The target is the CRISPR-associated protein Csx16 from Endozoicomonas, possibly a single domain of it.

Target sequence: MTEQKARRVFIVSRHPASVDWIKRQGFEQAEVIDHLKPGVLQQGDLVVGTLPLHIARDINEQGVRLIHFSLDVPHNMRGREISAEMLEEMNPRLEELHVISGRKPGTESLAEPGDRDE

Starting minibinder: GYYEYYFEPGYPYVVAVEYYDEDGNYRVKYPEGSRFRSYRDMLRFIDYLYDEYPEYFEDRYEVVVVINPRRYR

Folding the sequences together gives this model.
């Protein structure tokens, strides 16, 4: 019986430049996957990368943390492949997100999702 | 492609609307002015959406909240 496990970390991205950048931020040991199967994740896991909004919500609801990889992508570059050189010019950064259903959830938990879990 | 959650500096609360279009495809929209400095203003906007567009949110549209209370280093 496992009482406590080390936090599992997954990098979710199909873009090599993004994966390499994320790894350099301290995630060298993370498992890299190109698409996420939510049934594989469990409470306490950490996902770093990019997810469709409904998947992000689903994993947050099961207690999986999401560290979103953000870029300031120029409008004319959206949907296009971004090289490692271009990526470095787009202010790459990691931002923890809490993606939650807005249908009248517990209001105080929305306001301060990390107040008790930081 | 990259899935972007647009955050403006100082506006950590974002309201999105998700739905399935007539062809069954998943869609997300970010309403104009859907970024907020405070949780309370975000909640007011959500209430506004439900009050102004009840027919949309009964069957097809759902509100999803994206919160970025602090940057992960």
């Amino acid at each position: 019986m496992t009482e406590q496990k080390a936090r599992r970390v997954f990098i979710v991205s199909r873009h090599p430049a993004s994966v390499d950048w994320i790894k350099r931020q301290g995630f060298e040991q993370a498992e890299v996957i190109d698409h996420l199967k939510p049934g594989v994740l469990q409470q306490g896991d950490l996902v770093v990368g990019t997810l469709p909004l409904h998947i992000a919500r689903d994993i947050n609801e099961q207690g999986v943390r999401l560290i979103h990889f953000s870029l300031d992508v120029p409008h004319n570059m959206r949907g296009r492949e971004i090289s490692a050189e271009m990526l470095e010019e787009m202010n790459p950064r990691l931002e923890e997100l809490h993606v939650i259903s807005g249908r009248k959830p517990g209001t105080e938990s929305l306001a301060e999702p990390g107040d008790r879990d930081e | 492609g990259y899935y972007e959650y647009y955050f403006e500096p100082g506006y950590p609360y974002v309201v999105a609307v998700e739905y399935y279009d007539e062809d069954g495809n998943y869609r997300v929209k970010y309403p104009e002015g859907s970024r907020f400095r405070s949780y309370r203003d975000m909640l007011r906007f959500i209430d506004y959406l439900y009050d102004e567009y009840p027919e949309y949110f009964e069957d097809r549209y759902e509100v999803v909240v994206v919160i970025n209370p602090r940057r992960y280093r």

All structures and binding effects described here are computed, and none has been measured.

## Positions 3 and 62

What does Y3->I + E62->D do to the starting binder? Predicted affinity stays about the same, so the start remains the current lead. In the binder's opening loop, isoleucine trades tyrosine's contact with target T50 for L51, L53 and H68, while D62, on the third strand, forms a salt bridge with target R57. Binder Y5 loses its hold on L51 and L53, which may offset these gains.

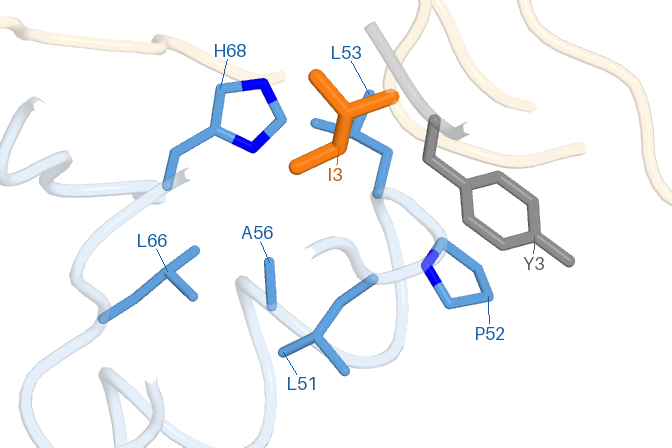
Y3->I near target L51, L53 and H68, with the old binder laid onto the new pose, the old side chain gray, the new one orange and target residues blue. Only one of the repeated predictions is pictured each time, with dashes for its possible hydrogen bonds; only those that persist from model to model count as bonds in the text.

## Positions 14 and 68

How does V14->T + N68->H fare? The modelled interface is essentially unchanged, and the mutant is set aside. Neither residue at binder position 14 touches the target steadily. On the third strand, histidine keeps asparagine's packing against target L97 but loses the hydrogen bond to E95, which therefore seems dispensable.

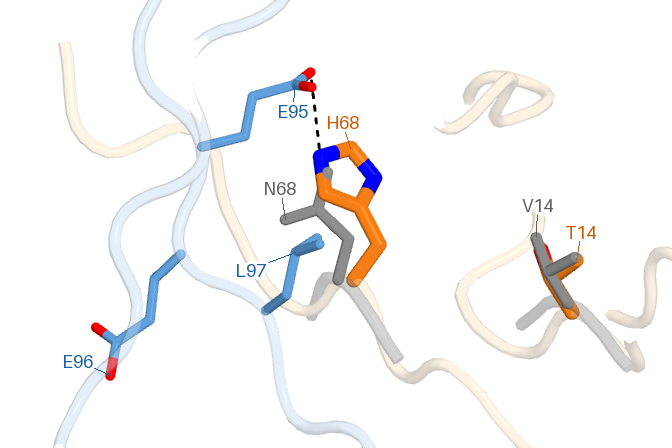
N68->H + V14->T, with target E95, E96 and L97.

## Positions 13 and 72

What follows from Y13->R + Y72->L? Predicted affinity decreases sharply, and the current lead stays. Binder Y13 has no steady target contact, whereas Y72 lies against target F27, I67 and L94 and pairs with the L94 backbone. Leucine may be too small for that hydrophobic patch, but the mutant cannot be placed reliably, and either substitution could be responsible.

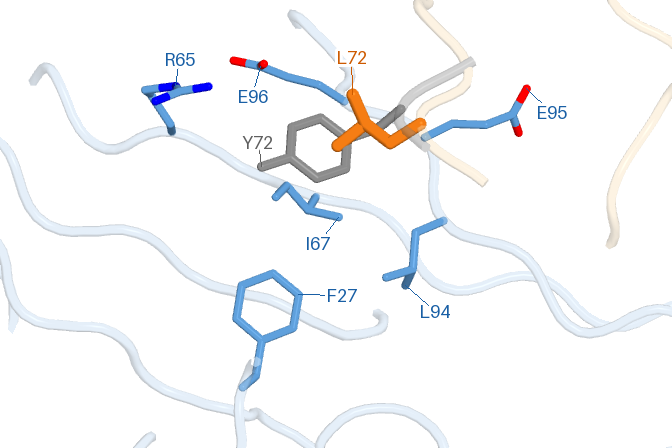
Y72->L, with target F27, I67 and L94.

## Positions 4 and 65

Does E4->R + V65->L shift anything? The modelled interaction is about as strong as before, so neither is kept. Binder R4 reaches target V73, where glutamate had no steady partner. L65 retains the backbone hydrogen bond to target I100 and adds packing on I100 and G102, without evident benefit.

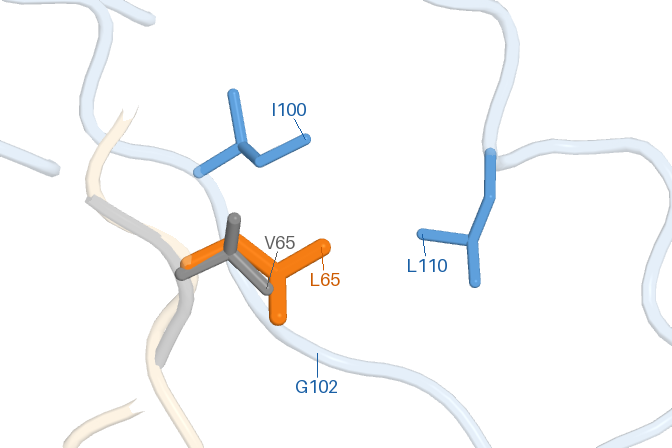
V65->L beside target I100, G102 and L110.

## Positions 18 and 39

What about E18->R + Y39->W? Predicted affinity holds level, as does the choice of current lead. On the binder's first strand, arginine touches target H54 but replaces a salt bridge to R57 with neighboring positive charges. On the helix, tryptophan covers target L110 through P113, where tyrosine only grazed L110. The two effects may cancel, or both may be minor.

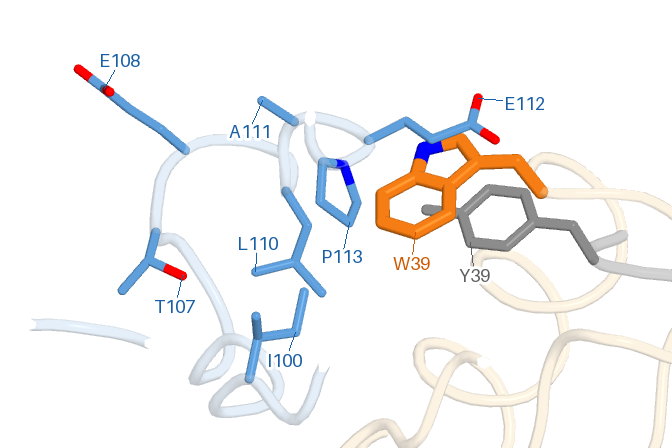
Y39->W, with target L110, A111, E112 and P113.

## Positions 30 and 67

Where does Y30->F + I67->Y leave the binder? The modelled interface neither improves nor deteriorates appreciably, and the mutant is dropped. Binder position 30 loses a marginal contact with target L53. Y67 preserves backbone pairing with target H98, packs against H98 and P113, and hydrogen-bonds to the P113 backbone. Contacts with the target's tail may be worth little, perhaps because it is flexible.

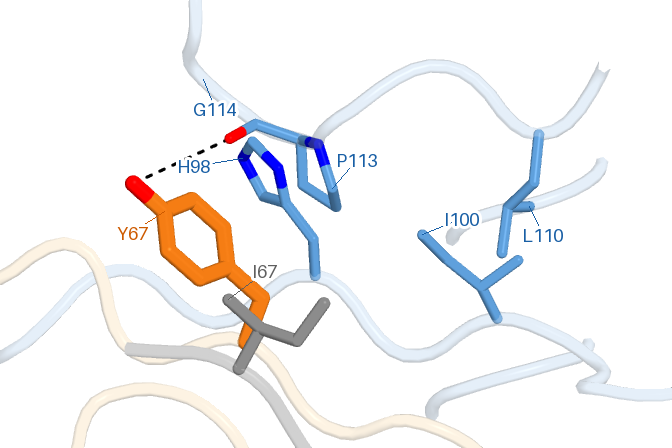
I67->Y near target H98, I100 and P113.

## Positions 4 and 5

What is the effect of E4->K + Y5->E? Predicted affinity barely moves, and the start is still the current lead. Binder Y5 had packed against target L53, H68 and L97 and hydrogen-bonded to the L51 backbone, yet neither new residue finds a steady partner. Either that tyrosine matters less than it appears to, or new contacts elsewhere, such as binder Y26 with L53, compensate.

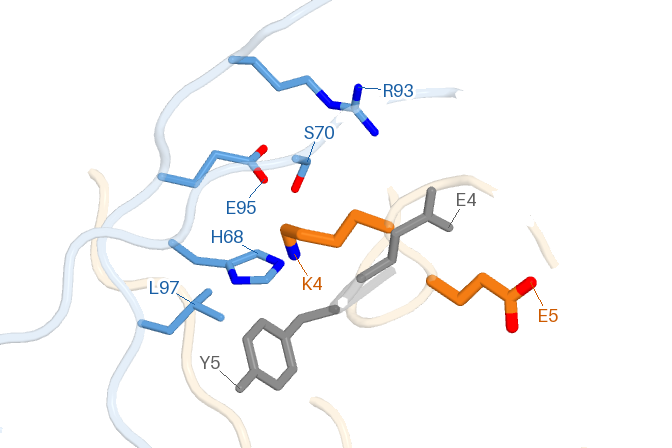
Y5->E + E4->K near target H68, R93 and L97, with the old binder laid onto the new pose.

## Positions 18 and 63

How does the complex respond to E18->H + V63->Q? The modelled interaction gets much weaker, so both are discarded, and no dependable pose emerges. Binder E18 had bridged to target R57, though that bridge was lost harmlessly with E18->R + Y39->W. Suspicion thus falls on V63, which packs and pairs with target G102: valine favors strands more than glutamine does. The pair cannot prove this.

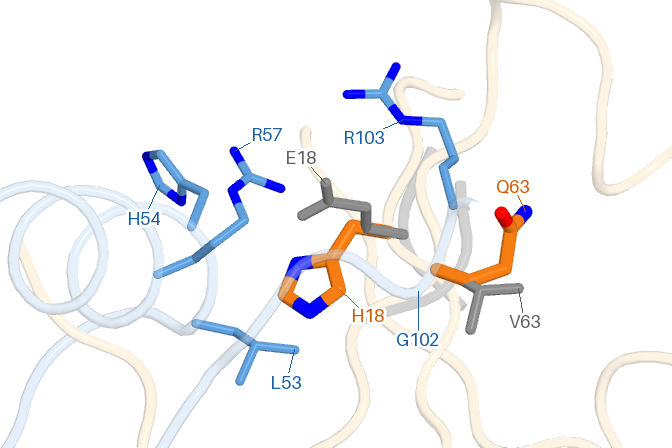
V63->Q + E18->H, laid onto the earlier design's pose, with target H54, R57 and G102.

## Positions 26 and 65

What comes of Y26->I + V65->T? Predicted affinity increases, making this mutant the current lead. On the binder's second strand, isoleucine meets target P52, whereas tyrosine contacted H54. Binder E18 leaves R57 and hydrogen-bonds to the backbone of L53 and H54, plausibly using room the tyrosine vacates. T65 keeps its pairing with target I100 and adds a hydrogen bond to that backbone. Either substitution could contribute.

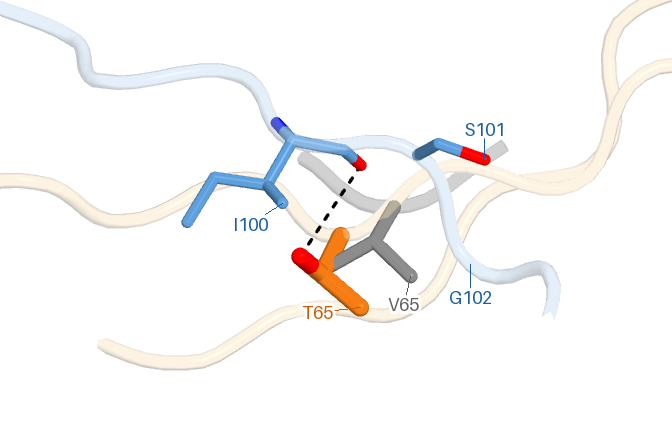
V65->T beside target I100, S101 and G102.

## Positions 58 and 64

What happens with E58->D + V64->L? The modelled interface improves, and both join the current lead. Binder loop position 58 keeps its backbone hydrogen bond to target R103. On the third strand, valine touched target L53 and V99, and the longer leucine also reaches H54 and R57. Fuller packing between the target's helix and strand is the likelier explanation, though it is not tested alone.

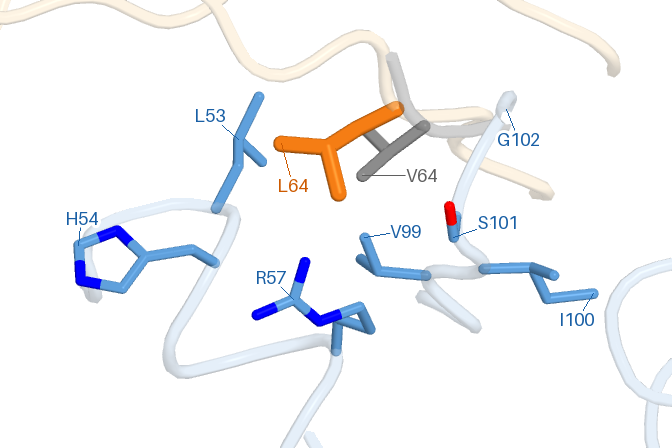
V64->L among target L53, H54, R57 and V99.

## Positions 4 and 6

What does E4->H + Y6->N bring? A large decrease in predicted affinity rules this mutant out. In the current lead, binder E4 now forms a salt bridge with target R78, which histidine exchanges for packing on L71. N6 gains a hydrogen bond to target R93 where tyrosine had no steady contact. The pose also shifts, breaking polar contacts with target R103 and K104, so the cost may extend well beyond one bridge.

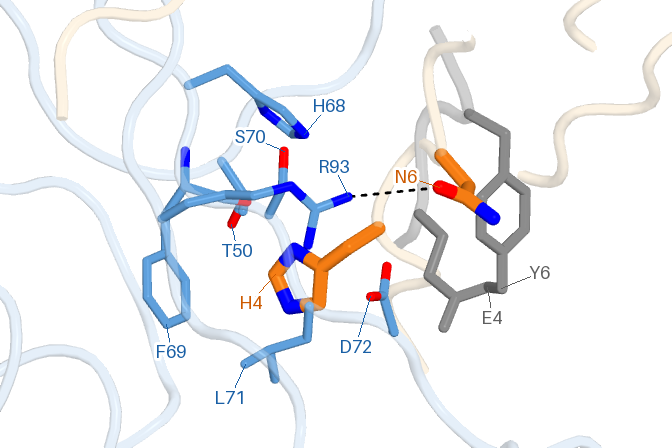
E4->H + Y6->N, with target L71, D72 and R93.

## Positions 4 and 5 again

And E4->V + Y5->H? The modelled interaction gets weaker, leaving the current lead in place. Binder V4 gives up the bridge to target R78 and only brushes H68 and L71, while position 5 makes marginal contacts before and after. Glutamate may have become useful once that bridge formed, which would fit the harmless earlier substitutions at position 4.

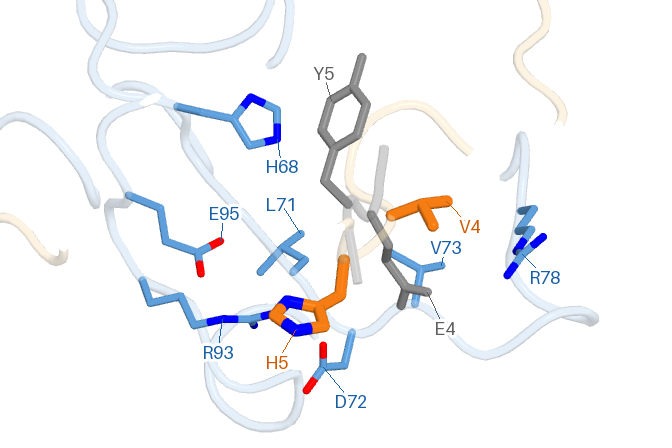
Y5->H + E4->V near target L71, R78 and E95.

## Positions 18 and 71

Does E18->S + R71->H alter the picture? Predicted affinity shows no real change, and neither is adopted. Serine gives up binder E18's hydrogen bonds and packing with target L53 and H54, while binder position 71 has no steady contact either way. Binder I26 moves from P52 to H54, perhaps compensating. The glutamate's network appears optional.

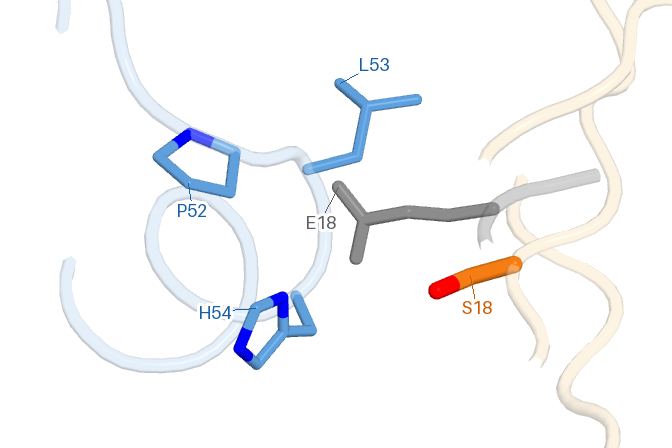
E18->S, with target P52, L53 and H54.

## Positions 62 and 63

How does E62->H + V63->L turn out? The modelled interface deteriorates markedly, and the mutant is rejected. Histidine replaces binder E62's salt bridge to target R57 with packing on H54. L63 still pairs and packs with target G102, but the pose shifts and contacts with K104 disappear. The lost charge, the loss of strand-favoring valine, or both could explain this.

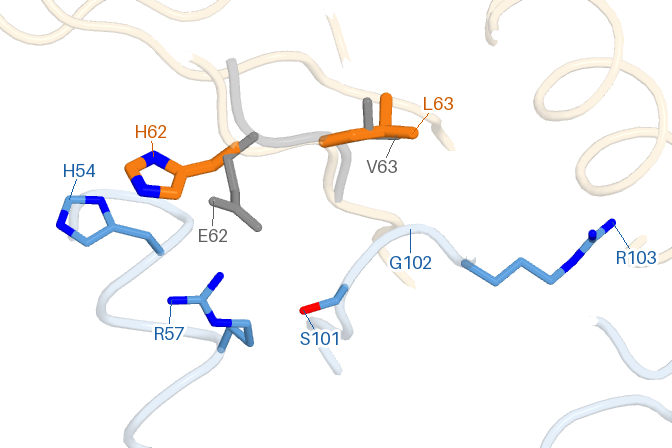
V63->L + E62->H, with target H54, R57 and G102.

## Positions 65 and 69

What is the result of T65->V + P69->L? The modelled interaction gets stronger, and this becomes the current lead. Restoring binder V65 swaps threonine's extra hydrogen bond for packing on target I100. Proline, which only packed on target E96, has no backbone NH to donate. Leucine has one, pairs with the E96 backbone and also touches H98. Extended strand pairing is a plausible cause, though the substitutions are not separated.

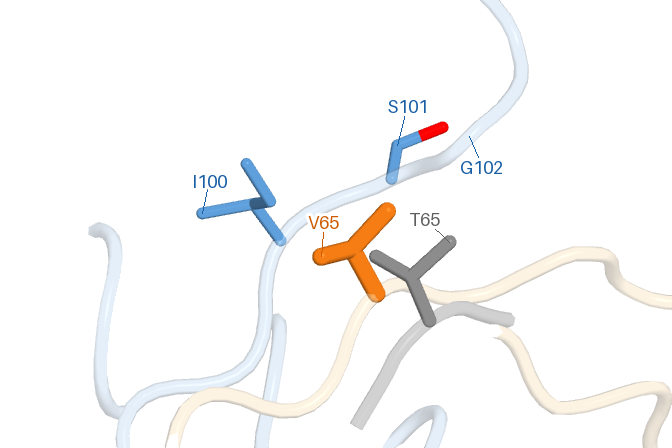
T65->V beside target I100, S101 and G102.

## Positions 26 and 46

What does I26->E + I46->L do? Predicted affinity is about even, so the current lead is retained. Binder E26 touches target P52 just as isoleucine did, suggesting that this position need not be hydrophobic. On the binder's helix, L46 packs against target G102, which isoleucine only grazed, to no clear advantage.

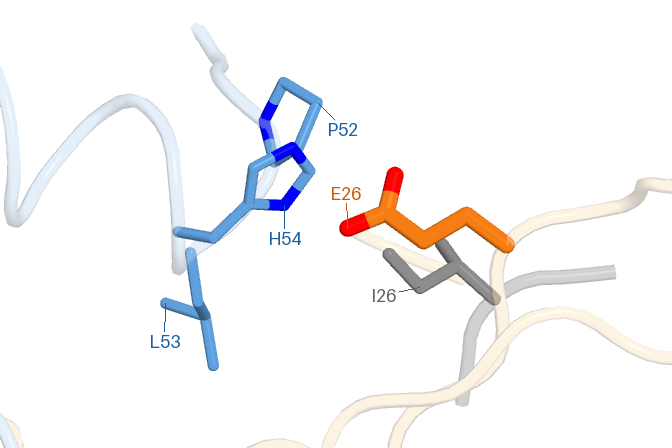
I26->E near target P52, L53 and H54.

## What the predictions favor

The best design carries Y26->I + E58->D + V64->L + P69->L, with valine back at position 65. Its predicted affinity is far higher than the start's, and its interface is modelled with confidence.

Final minibinder: GYYEYYFEPGYPYVVAVEYYDEDGNIRVKYPEGSRFRSYRDMLRFIDYLYDEYPEYFDDRYEVLVVINLRRYR

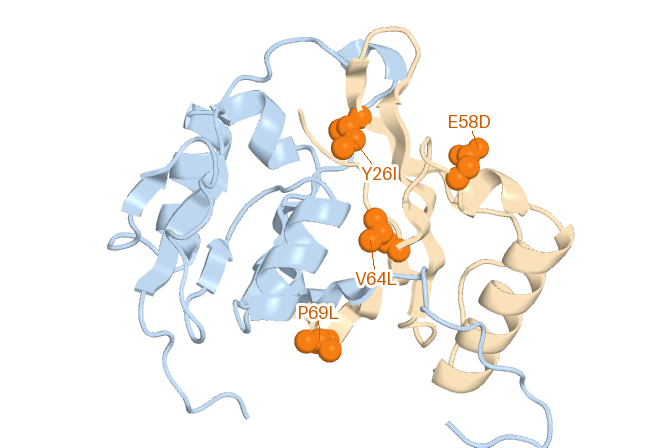
The final complex, with the target pale blue, the binder pale orange and side chains that differ from the start as orange spheres.

The predictions favor a binder strand that pairs with the target's backbone from G102 to L94, through binder positions 63, 65, 67, 69, 70, 72 and 73. They favor a residue with a free backbone NH at 69, leucine at 64 and valine at 66 against target L53 and V99, and aromatic Y72 against target F27, I67 and L94. Binder position 65 accepts valine, leucine or threonine, and 26 does well with something smaller than tyrosine.

Around that strand, they favor acidic residues at binder positions 62 and 4, facing target R57 and R103, and R78, respectively. Position 18 tolerates several side chains, and added contacts with the target's tail bring no clear predicted gain. Avoid proline at 69, and be wary of replacing binder V63 or Y72 or removing the charges at 4 and 62 in the final design, bearing in mind that all of this rests on paired substitutions.